The target is a bacterial plasmid maintenance system killer protein.

Target sequence: MIVSFKDRGTEDIFDGNDSKAARKTCPINLWAVARRKLDQLNAAVSLNDLRVPPGNKLEALQGERAGQHSIRINDRYRICFVWLEQGADSVEIVDYHY

Starting minibinder: QYYDYEYQKYRQRYRRKFLRRVAKDAQFQAYLAKKGMTADSFVAMFKANLKGLFLADDIADQFLEENGIDDAKFGGDEAEFFKKYQ

Structure prediction before any mutation:
């Protein structure tokens, strides 16, 4: 279950709101796949649930994002979050082009 | 707090409608054949349960990404879904 979004742009994409914040978050052509991934995150009961489907490429993050996990949207964009007992906290779509 | 069980089920129903449109596509059916699947087995997968739905999503998403295909090709924009739910 999603507990909170870190930013308005990610929340607007999830809610189907075409806003300036949503457009700054990621390209419009990725919004449908991003929402499908967000739906999977919202349905998850445990972190391990997110290993299915394997295309999520569930990853525990390092460095400045230590304590976070991510699931893949494409080669450039990921959904980052903190997994708490209550669910996914501080959910954000991140441009991960490094 | 972010959308209850009923809302999640409603989004899943919309997602299955999208996947049914993808399943009718000849290029996607050829893609499925390379994976040892048929349109019928793909439909059975996403109708079976939530895990099957997410696995079918993954197959379709990989197909769309690999071929540079926009979701809009399958009439798949969610605008009508969000309008009706509200």
């Amino acid at each position: 279950m999603i507990v909170s979004f870190k930013d308005r742009g990610t929340e607007d994409i999830f809610d189907g709101n075409d806003s300036k914040a949503a457009r700054k978050t990621c390209p419009i052509n990725l919004w449908a796949v991003a929402r499908r991934k967000l739906d999977q995150l919202n349905a998850a009961v445990s972190l391990n649930d997110l290993r299915v489907p394997p295309g999520n490429k569930l990853e525990a993050l390092q460095g400045e994002r230590a304590g976070q996990h991510s699931i893949r949207i494409n080669d450039r964009y990921r959904i980052c979050f903190v997994w708490l007992e209550q669910g996914a906290d501080s959910v954000e779509i991140v441009d991960y082009h490094y | 707090q972010y959308y209850d069980y009923e809302y999640q089920k409603y989004r899943q129903r919309y997602r299955r409608k999208f996947l049914r449109r993808v399943a009718k596509d000849a290029q996607f059916q050829a893609y499925l054949a390379k994976k040892g699947m048929t349109a019928d087995s793909f439909v059975a997968m996403f109708k079976a349960n939530l895990k099957g739905l997410f696995l079918a999503d993954d197959i379709a998403d990989q197909f769309l990404e690999e071929n540079g295909i926009d979701d809009a090709k399958f009439g798949g924009d969610e605008a009508e879904f969000f309008k009706k739910y509200q």

All structures and binding effects described here are computed, and only experiments could confirm them.

## Candidate 1: the N-terminus and helix 4

Gln1Val + Tyr2Ser + Phe54Gln ranks far worse than the starting design, which is our first template, the best design so far. In the template, Tyr2 of the N-terminal loop rests against the target's Ile2, Val3 and Phe5, Phe54 in helix 4 meets its Gln40 and Ala43, and Gln1 has no steady partner. The candidate cannot be placed reliably on the target, plausibly because two packing rings give way to polar groups.

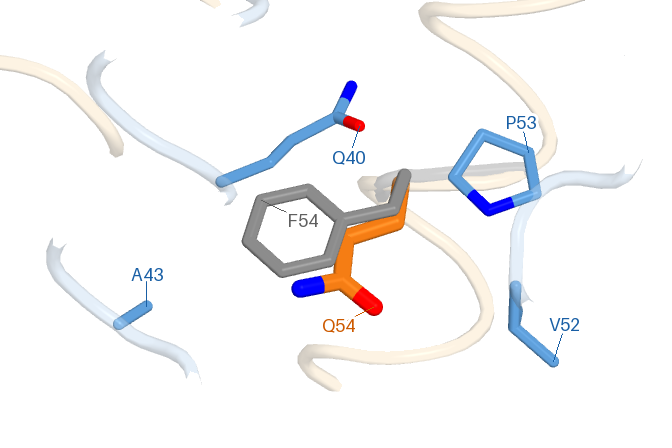
Phe54Gln overlaid on the template's pose, with the old side chain gray, the new one orange, and target Gln40, Ala43, Val52 and Pro53 blue. Dashes in these pictures mark polar contacts in a single prediction; the text counts only contacts that most of the models share.

## Candidate 2: two tyrosines in helix 1

Glu6Tyr + Arg11Tyr is computed to be highly unfavorable. Binder Glu6 has no consistent contact, but Arg11 forms a salt bridge with target Asp39, which neutral tyrosine cannot reproduce. That makes position 11 the likelier culprit, although the candidate yields no trustworthy pose to inspect.

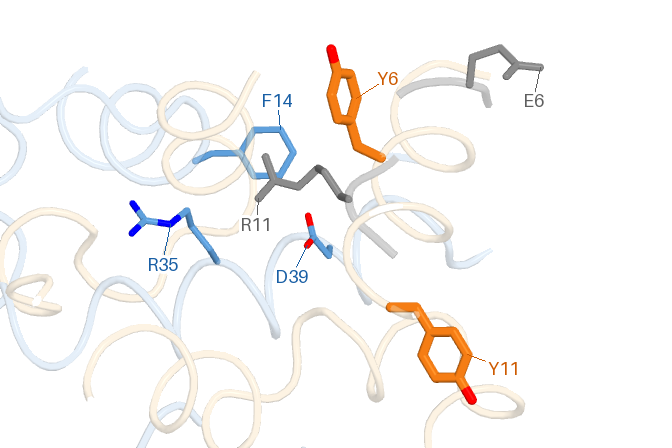
Glu6Tyr + Arg11Tyr overlaid on the template's pose, with target Phe14, Arg35 and Asp39.

## Candidate 3: methionine and two loop replacements

Phe54Met + Asp71Glu + Asp77Pro is a poorer predicted binder. The flexible methionine settles on target Val52 and Pro53, leaving the ring's former partners, Gln40 and Ala43. In the loop after helix 4, Glu71 keeps the salt bridge to target Arg36 but loses the packing on Ala32, while position 77 stays out of contact. Binder Tyr3 also loses its hydrogen bond to target Asp15, so the cost may be shared.

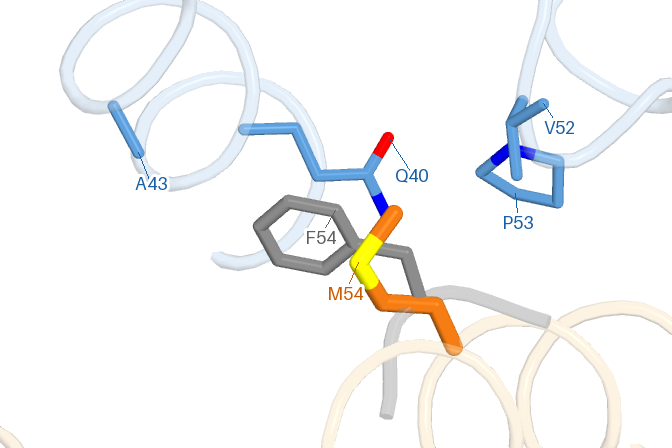
Phe54Met with target Gln40, Ala43, Val52 and Pro53.

## Candidate 4: charges in the loops

The calculation favors Tyr2Arg + Glu78Asp. Position 2 trades its hydrophobic packing near the target's N-terminus for a salt bridge with target Asp15. The shorter acid at loop position 78 still lies against target Arg35 and pairs with its charge. The new salt bridge is a tempting explanation, but neither replacement is tested alone. Both enter the template.

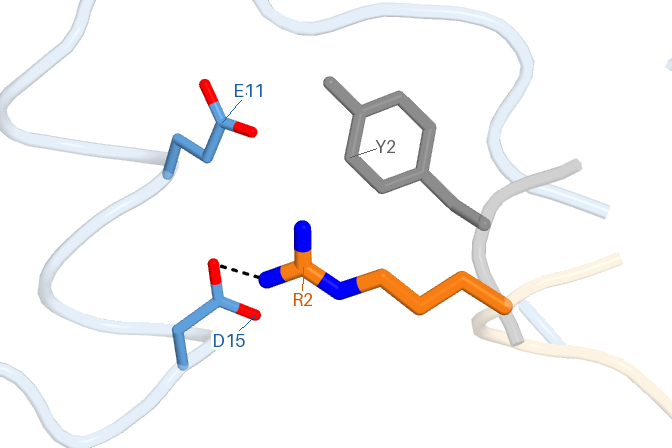
Tyr2Arg with target Glu11 and Asp15, the old binder overlaid on the new pose.

## Candidate 5: positions 2, 55 and 82

Arg2Tyr + Leu55Trp + Phe82Asp ranks far below the new template. Position 2 loses its bridge to target Asp15. In helix 4, Trp55 keeps leucine's contacts with target Val52 and Pro53 and adds Pro54. In helix 5, Phe82 covers target Asp15, Gly16 and Arg35, whereas aspartate offers only a salt bridge to Arg35. Binder Arg15 and Asp71 also lose salt bridges, and the added contacts apparently cannot compensate.

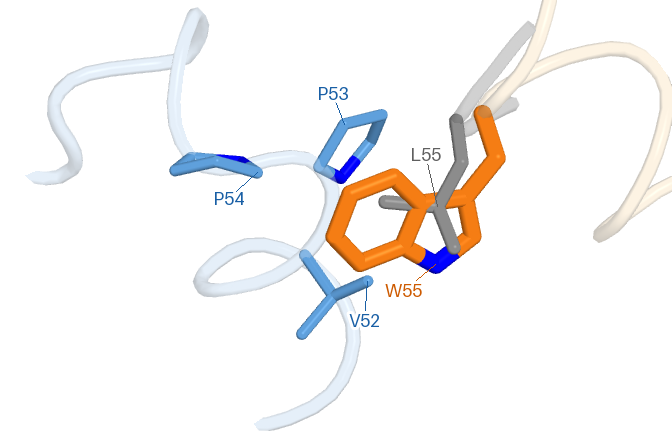
Leu55Trp with target Val52, Pro53 and Pro54.

## Candidate 6: helices 1 and 5

Tyr7Ile + Gln8Leu + Phe82Gln is strongly disfavored by the calculation. Ile7 loses tyrosine's contact with target Phe14, and the nonpolar Leu8 side chain cannot make glutamine's hydrogen bond to the backbone of target Asn42. Gln82 bonds to the backbone of target Asp15 but gives up the ring's broad packing. With binder Arg2 losing its salt bridge too, no single cause stands out.

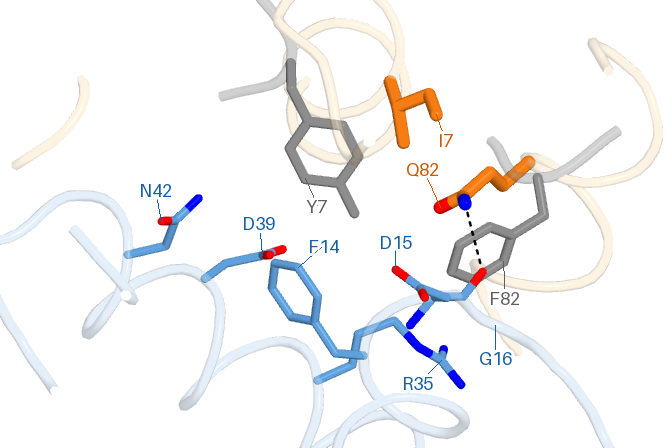
Tyr7Ile + Phe82Gln with target Phe14, Asp15, Gly16 and Arg35.

## Candidate 7: histidine at position 8

Gln8His ranks better and becomes the template. In helix 1, glutamine lies against target Asn42 and Ala43 and bonds to the Asn42 backbone. Histidine drops the packing but still hydrogen bonds to Asn42, while binder Asp61 picks up a contact with target Val33. The gain belongs to this one replacement, perhaps because a stiffer side chain presents its polar group well.

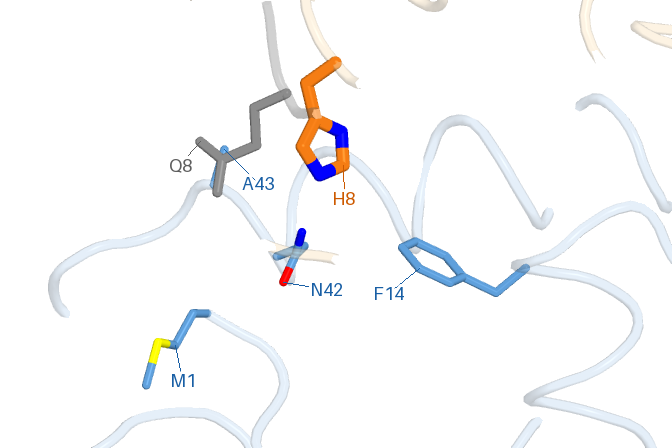
Gln8His with target Met1, Phe14, Asn42 and Ala43.

## Candidate 8: phenylalanines for positive charges

Arg11Phe + Lys51Phe makes a much poorer predicted binder. Arg11 holds both target Asp39 and the backbone of Phe14 through polar bonds. Phenylalanine can make neither and leans on target Ala32, Arg35 and Arg36 instead. In helix 4, Phe51 loses lysine's contact with target Val52. The whole binder shifts and its Arg2 loses several partners, suggesting that Arg11 helps set the orientation.

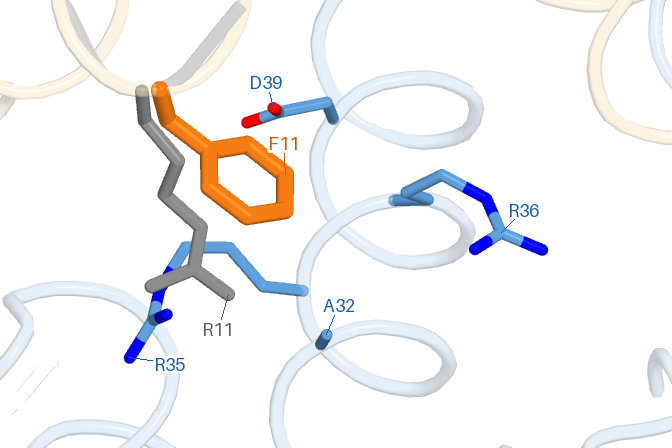
Arg11Phe with target Ala32, Arg35, Arg36 and Asp39, the old binder overlaid on the new pose.

## Candidate 9: helices 4 and 5

Leu55Ile + Asp58Gly + Phe82Leu is computed to be very unfavorable. Asp58 bridges to target Lys37, rests on Pro53 and bonds to the Gly55 backbone. Glycine, which also tends to destabilize helices, merely grazes Pro53. Ile55 keeps target Val52 but loses Pro53, and Leu82 only brushes target Gly16 and Arg35. All three sites thin out, and the binder moves.

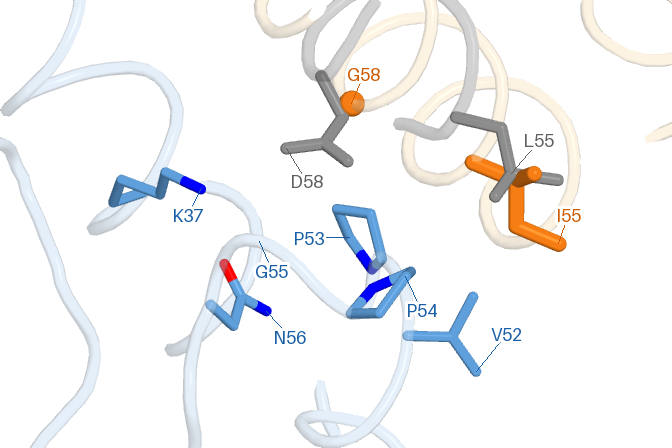
Leu55Ile + Asp58Gly with target Lys37, Val52, Pro53 and Gly55.

## Candidate 10: positions 51 and 78

Lys51Ala + Asp78Glu ranks much worse. The small alanine no longer reaches target Val52. Glu78 retains the salt bridge to target Arg35 but stops packing against it. Glutamate manages both in the starting design, so its fit probably depends on the surroundings. These modest changes do not fully explain so large a drop.

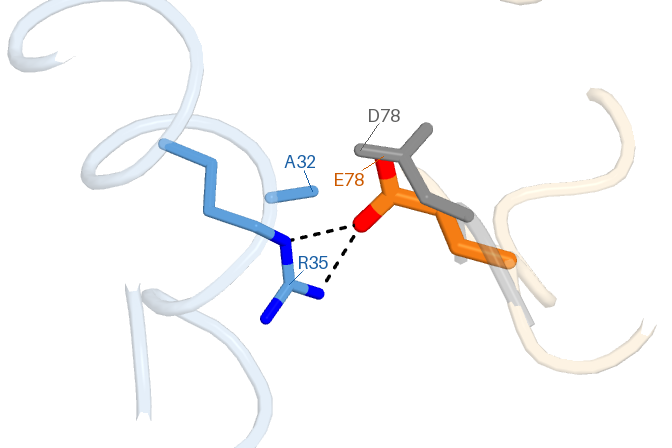
Asp78Glu with target Ala32 and Arg35.

## Candidate 11: branched side chains in helix 4

The calculation disfavors Phe54Val + Asp57Leu. Valine touches target Gln40 and Pro53 but loses the ring's contact with Ala43. Leu57 lies against target Arg36 as aspartate does, though without the complementary charge. Methionine at 54 also loses target Ala43, hinting that phenylalanine's shape matters, but neither replacement is isolated.

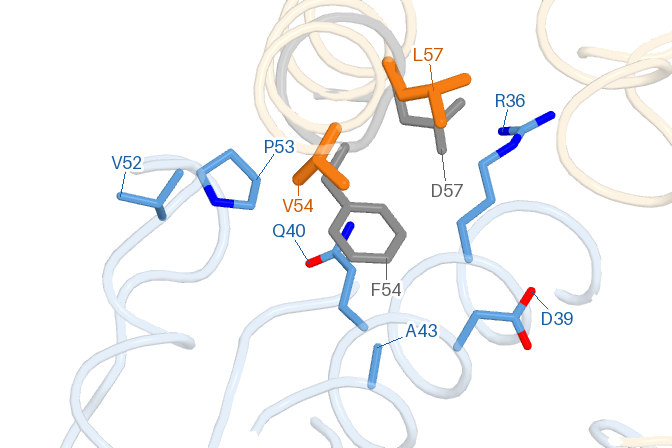
Phe54Val + Asp57Leu with target Arg36, Gln40, Ala43 and Pro53.

## Candidate 12: proline at position 71

Asp71Pro gives a far poorer predicted binder. The loop aspartate sits against target Ala32 and forms a salt bridge with Arg36, and proline does neither. Removing an acid beside this basic patch is a likely cause, although proline's restricted backbone may also strain the loop.

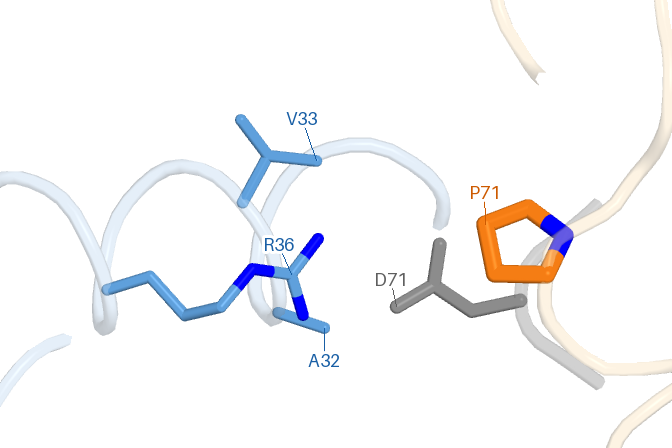
Asp71Pro with target Ala32, Val33 and Arg36.

## Candidate 13: threonine at position 50

Leu50Thr ranks far worse. This helix 4 leucine only skims target Ala43, and threonine has no steady contact, so direct interactions explain little. Threonine is more polar and less suited to helices, and may disturb the binder's own structure. That could be why binder Arg2 loses its packing on target Phe5 and Phe14.

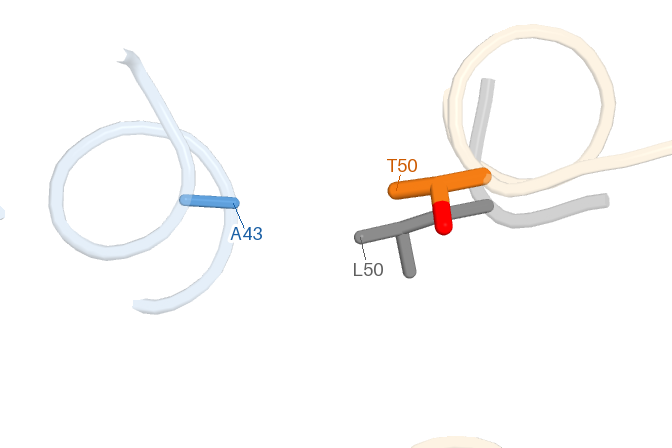
Leu50Thr with target Ala43.

## Candidate 14: positions 11 and 61

Arg11Tyr + Asp61Ile is heavily disfavored by the calculation. In the template, Arg11 pairs with target Asp39, while Asp61 in helix 4 pairs with target Arg36 and touches Val33. No dependable pose emerges for the candidate, plausibly because both helices give up a salt bridge at once.

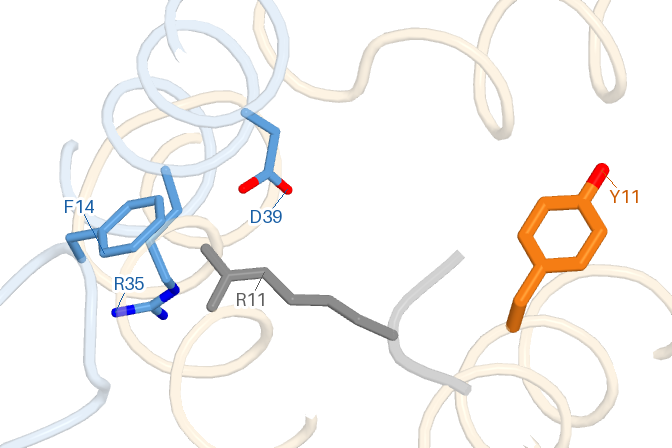
Arg11Tyr overlaid on the template's pose, with target Phe14, Arg35 and Asp39.

## Candidate 15: positions 8, 57 and 77

His8Tyr + Asp57Ile + Asp77Gly is computed to be favorable, and all three join the template. The replaced residues reveal little. Tyr8 loses the hydrogen bond and just grazes target Asp39 and Asn42, Ile57 continues to lean on target Arg36, and Gly77 remains marginal in the loop.

The benefit may be indirect. Binder Gln12 gains a hydrogen bond to target Asp39, while binder Phe18 and Phe54 gain packing on target Arg36 and Asp39, respectively. These may outweigh the contacts lost with target Val33 and Val52.

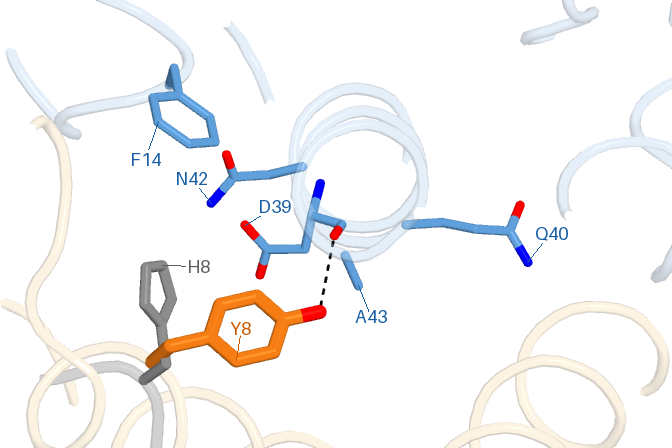
His8Tyr with target Phe14, Asp39, Gln40, Asn42 and Ala43.

## Candidate 16: two acids in helix 4

With Asp58Tyr + Asp61Gln, the design ranks much worse. The template's aspartates pair with target Lys37 and Arg36, respectively, and both replacements are neutral. Tyrosine may also be too bulky where Asp58 meets the backbone of target Gly55. The candidate's placement is too uncertain to check either idea.

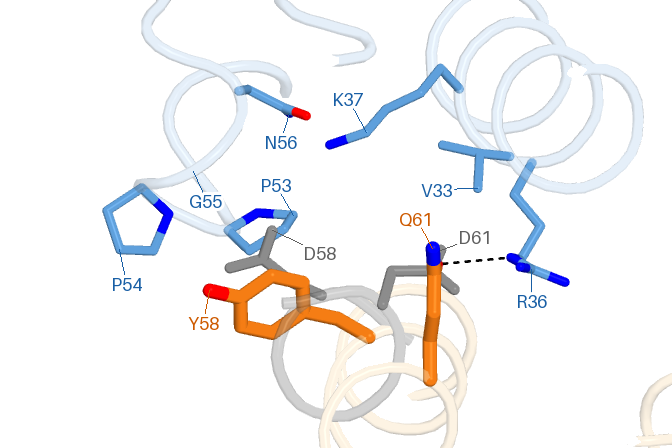
Asp58Tyr + Asp61Gln overlaid on the template's pose, with target Arg36, Lys37, Pro53 and Gly55.

## Candidate 17: two rings and an alanine

Leu50Tyr + Ile57Trp + Asp71Ala is a much poorer predicted binder. Tyr50 loses leucine's faint contact with target Ala43, and Trp57 rests on target Arg36 just as isoleucine does. Ala71 gives up the salt bridge to that arginine, and binder Gln12 loses its hydrogen bond. Positions 50 and 71 are each sensitive alone, so tryptophan need not be to blame.

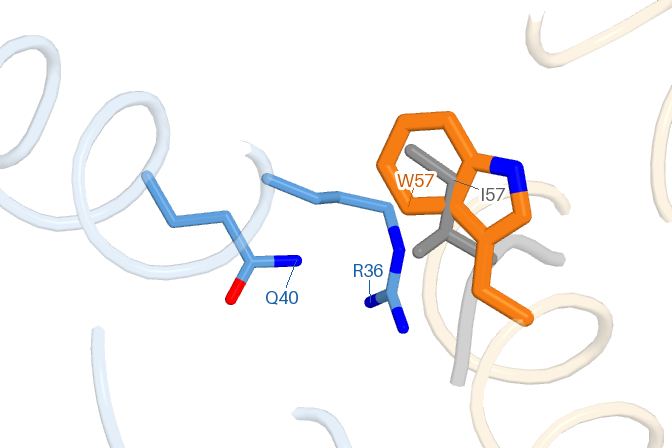
Ile57Trp with target Arg36 and Gln40.

## Candidate 18: tyrosine alone at position 11

By itself, Arg11Tyr is computed to be strongly unfavorable. Tyrosine lies against target Asp39, but the salt bridge is gone, along with arginine's bond to the target's Phe14 backbone and its packing on Arg35. Binder Tyr3 and Gln12 lose contacts too. This isolates a replacement shared by candidates 2 and 14, and suggests that packing cannot substitute for arginine's polar bonds.

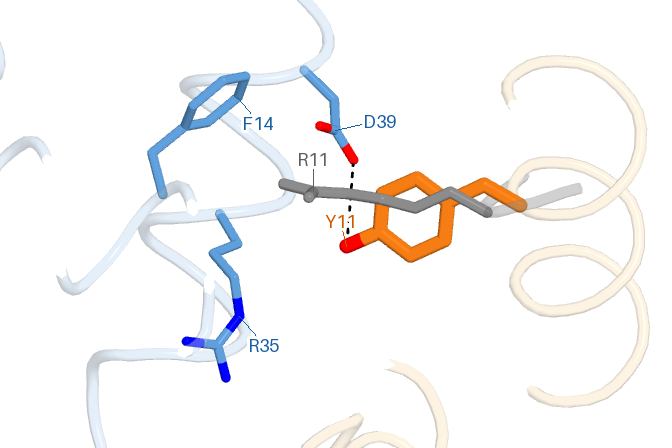
Arg11Tyr with target Phe14, Arg35 and Asp39.

## Candidate 19: two conservative replacements

Tyr3Phe + Arg15Lys ranks worse. Without its hydroxyl, the loop ring at position 3 leaves target Phe14 and only brushes Asp15. In helix 1, Lys15 preserves arginine's packing on target Arg36 and its salt bridge to Asp39, but binder Gln12 loses its bond to that aspartate. Either replacement could be responsible.

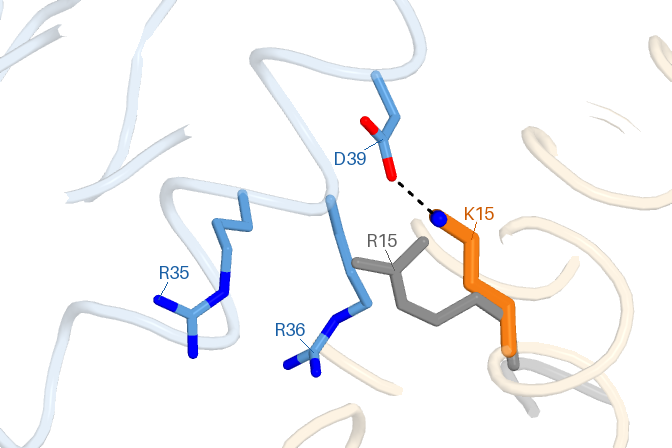
Arg15Lys with target Arg35, Arg36 and Asp39.

## What this target wants

The best design overall is candidate 15, which ranks far better than the start and has a confidently predicted interface. It carries Tyr2Arg + Gln8Tyr + Asp57Ile + Asp77Gly + Glu78Asp.

Final sequence: QRYDYEYYKYRQRYRRKFLRRVAKDAQFQAYLAKKGMTADSFVAMFKANLKGLFLAIDIADQFLEENGIDDAKFGGGDAEFFKKYQ

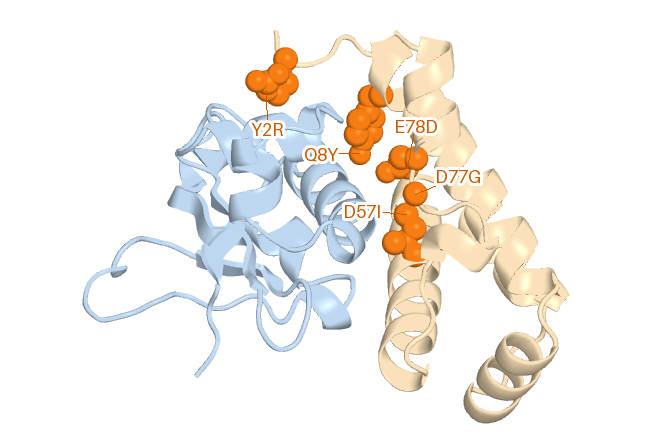
The final complex, with the target pale blue, the binder pale orange and side chains that differ from the start as orange spheres.

The predictions favor a binder that matches the charges along the target helix bearing Arg35, Arg36, Lys37 and Asp39. Binder Arg11, Gln12 and Arg15 converge on target Asp39, even though both arginines lie near like charges. Binder acids answer the target's bases: Asp78 pairs with Arg35, Asp61 and Asp71 with Arg36, Asp58 with Lys37 and, beyond that helix, Glu65 with Arg72.

Around these pairs, the favored packing comes from binder rings at 3, 18, 54 and 82, and from Leu55 against target Val52 and Pro53. Binder positions 2, 8, 57 and 77 appear to offer room for variation, though only position 8 improves in a test of its own.

The clearest replacements to avoid are Arg11Tyr, Leu50Thr and Asp71Pro, each strongly disfavored alone. Combined replacements also argue, less directly, against neutralizing Asp58 or Asp61 and against removing the rings of Phe54 or Phe82. Above all, the predictions favor keeping arginine at 11, leucine at 50 and the acids that form salt bridges to the target's basic patch.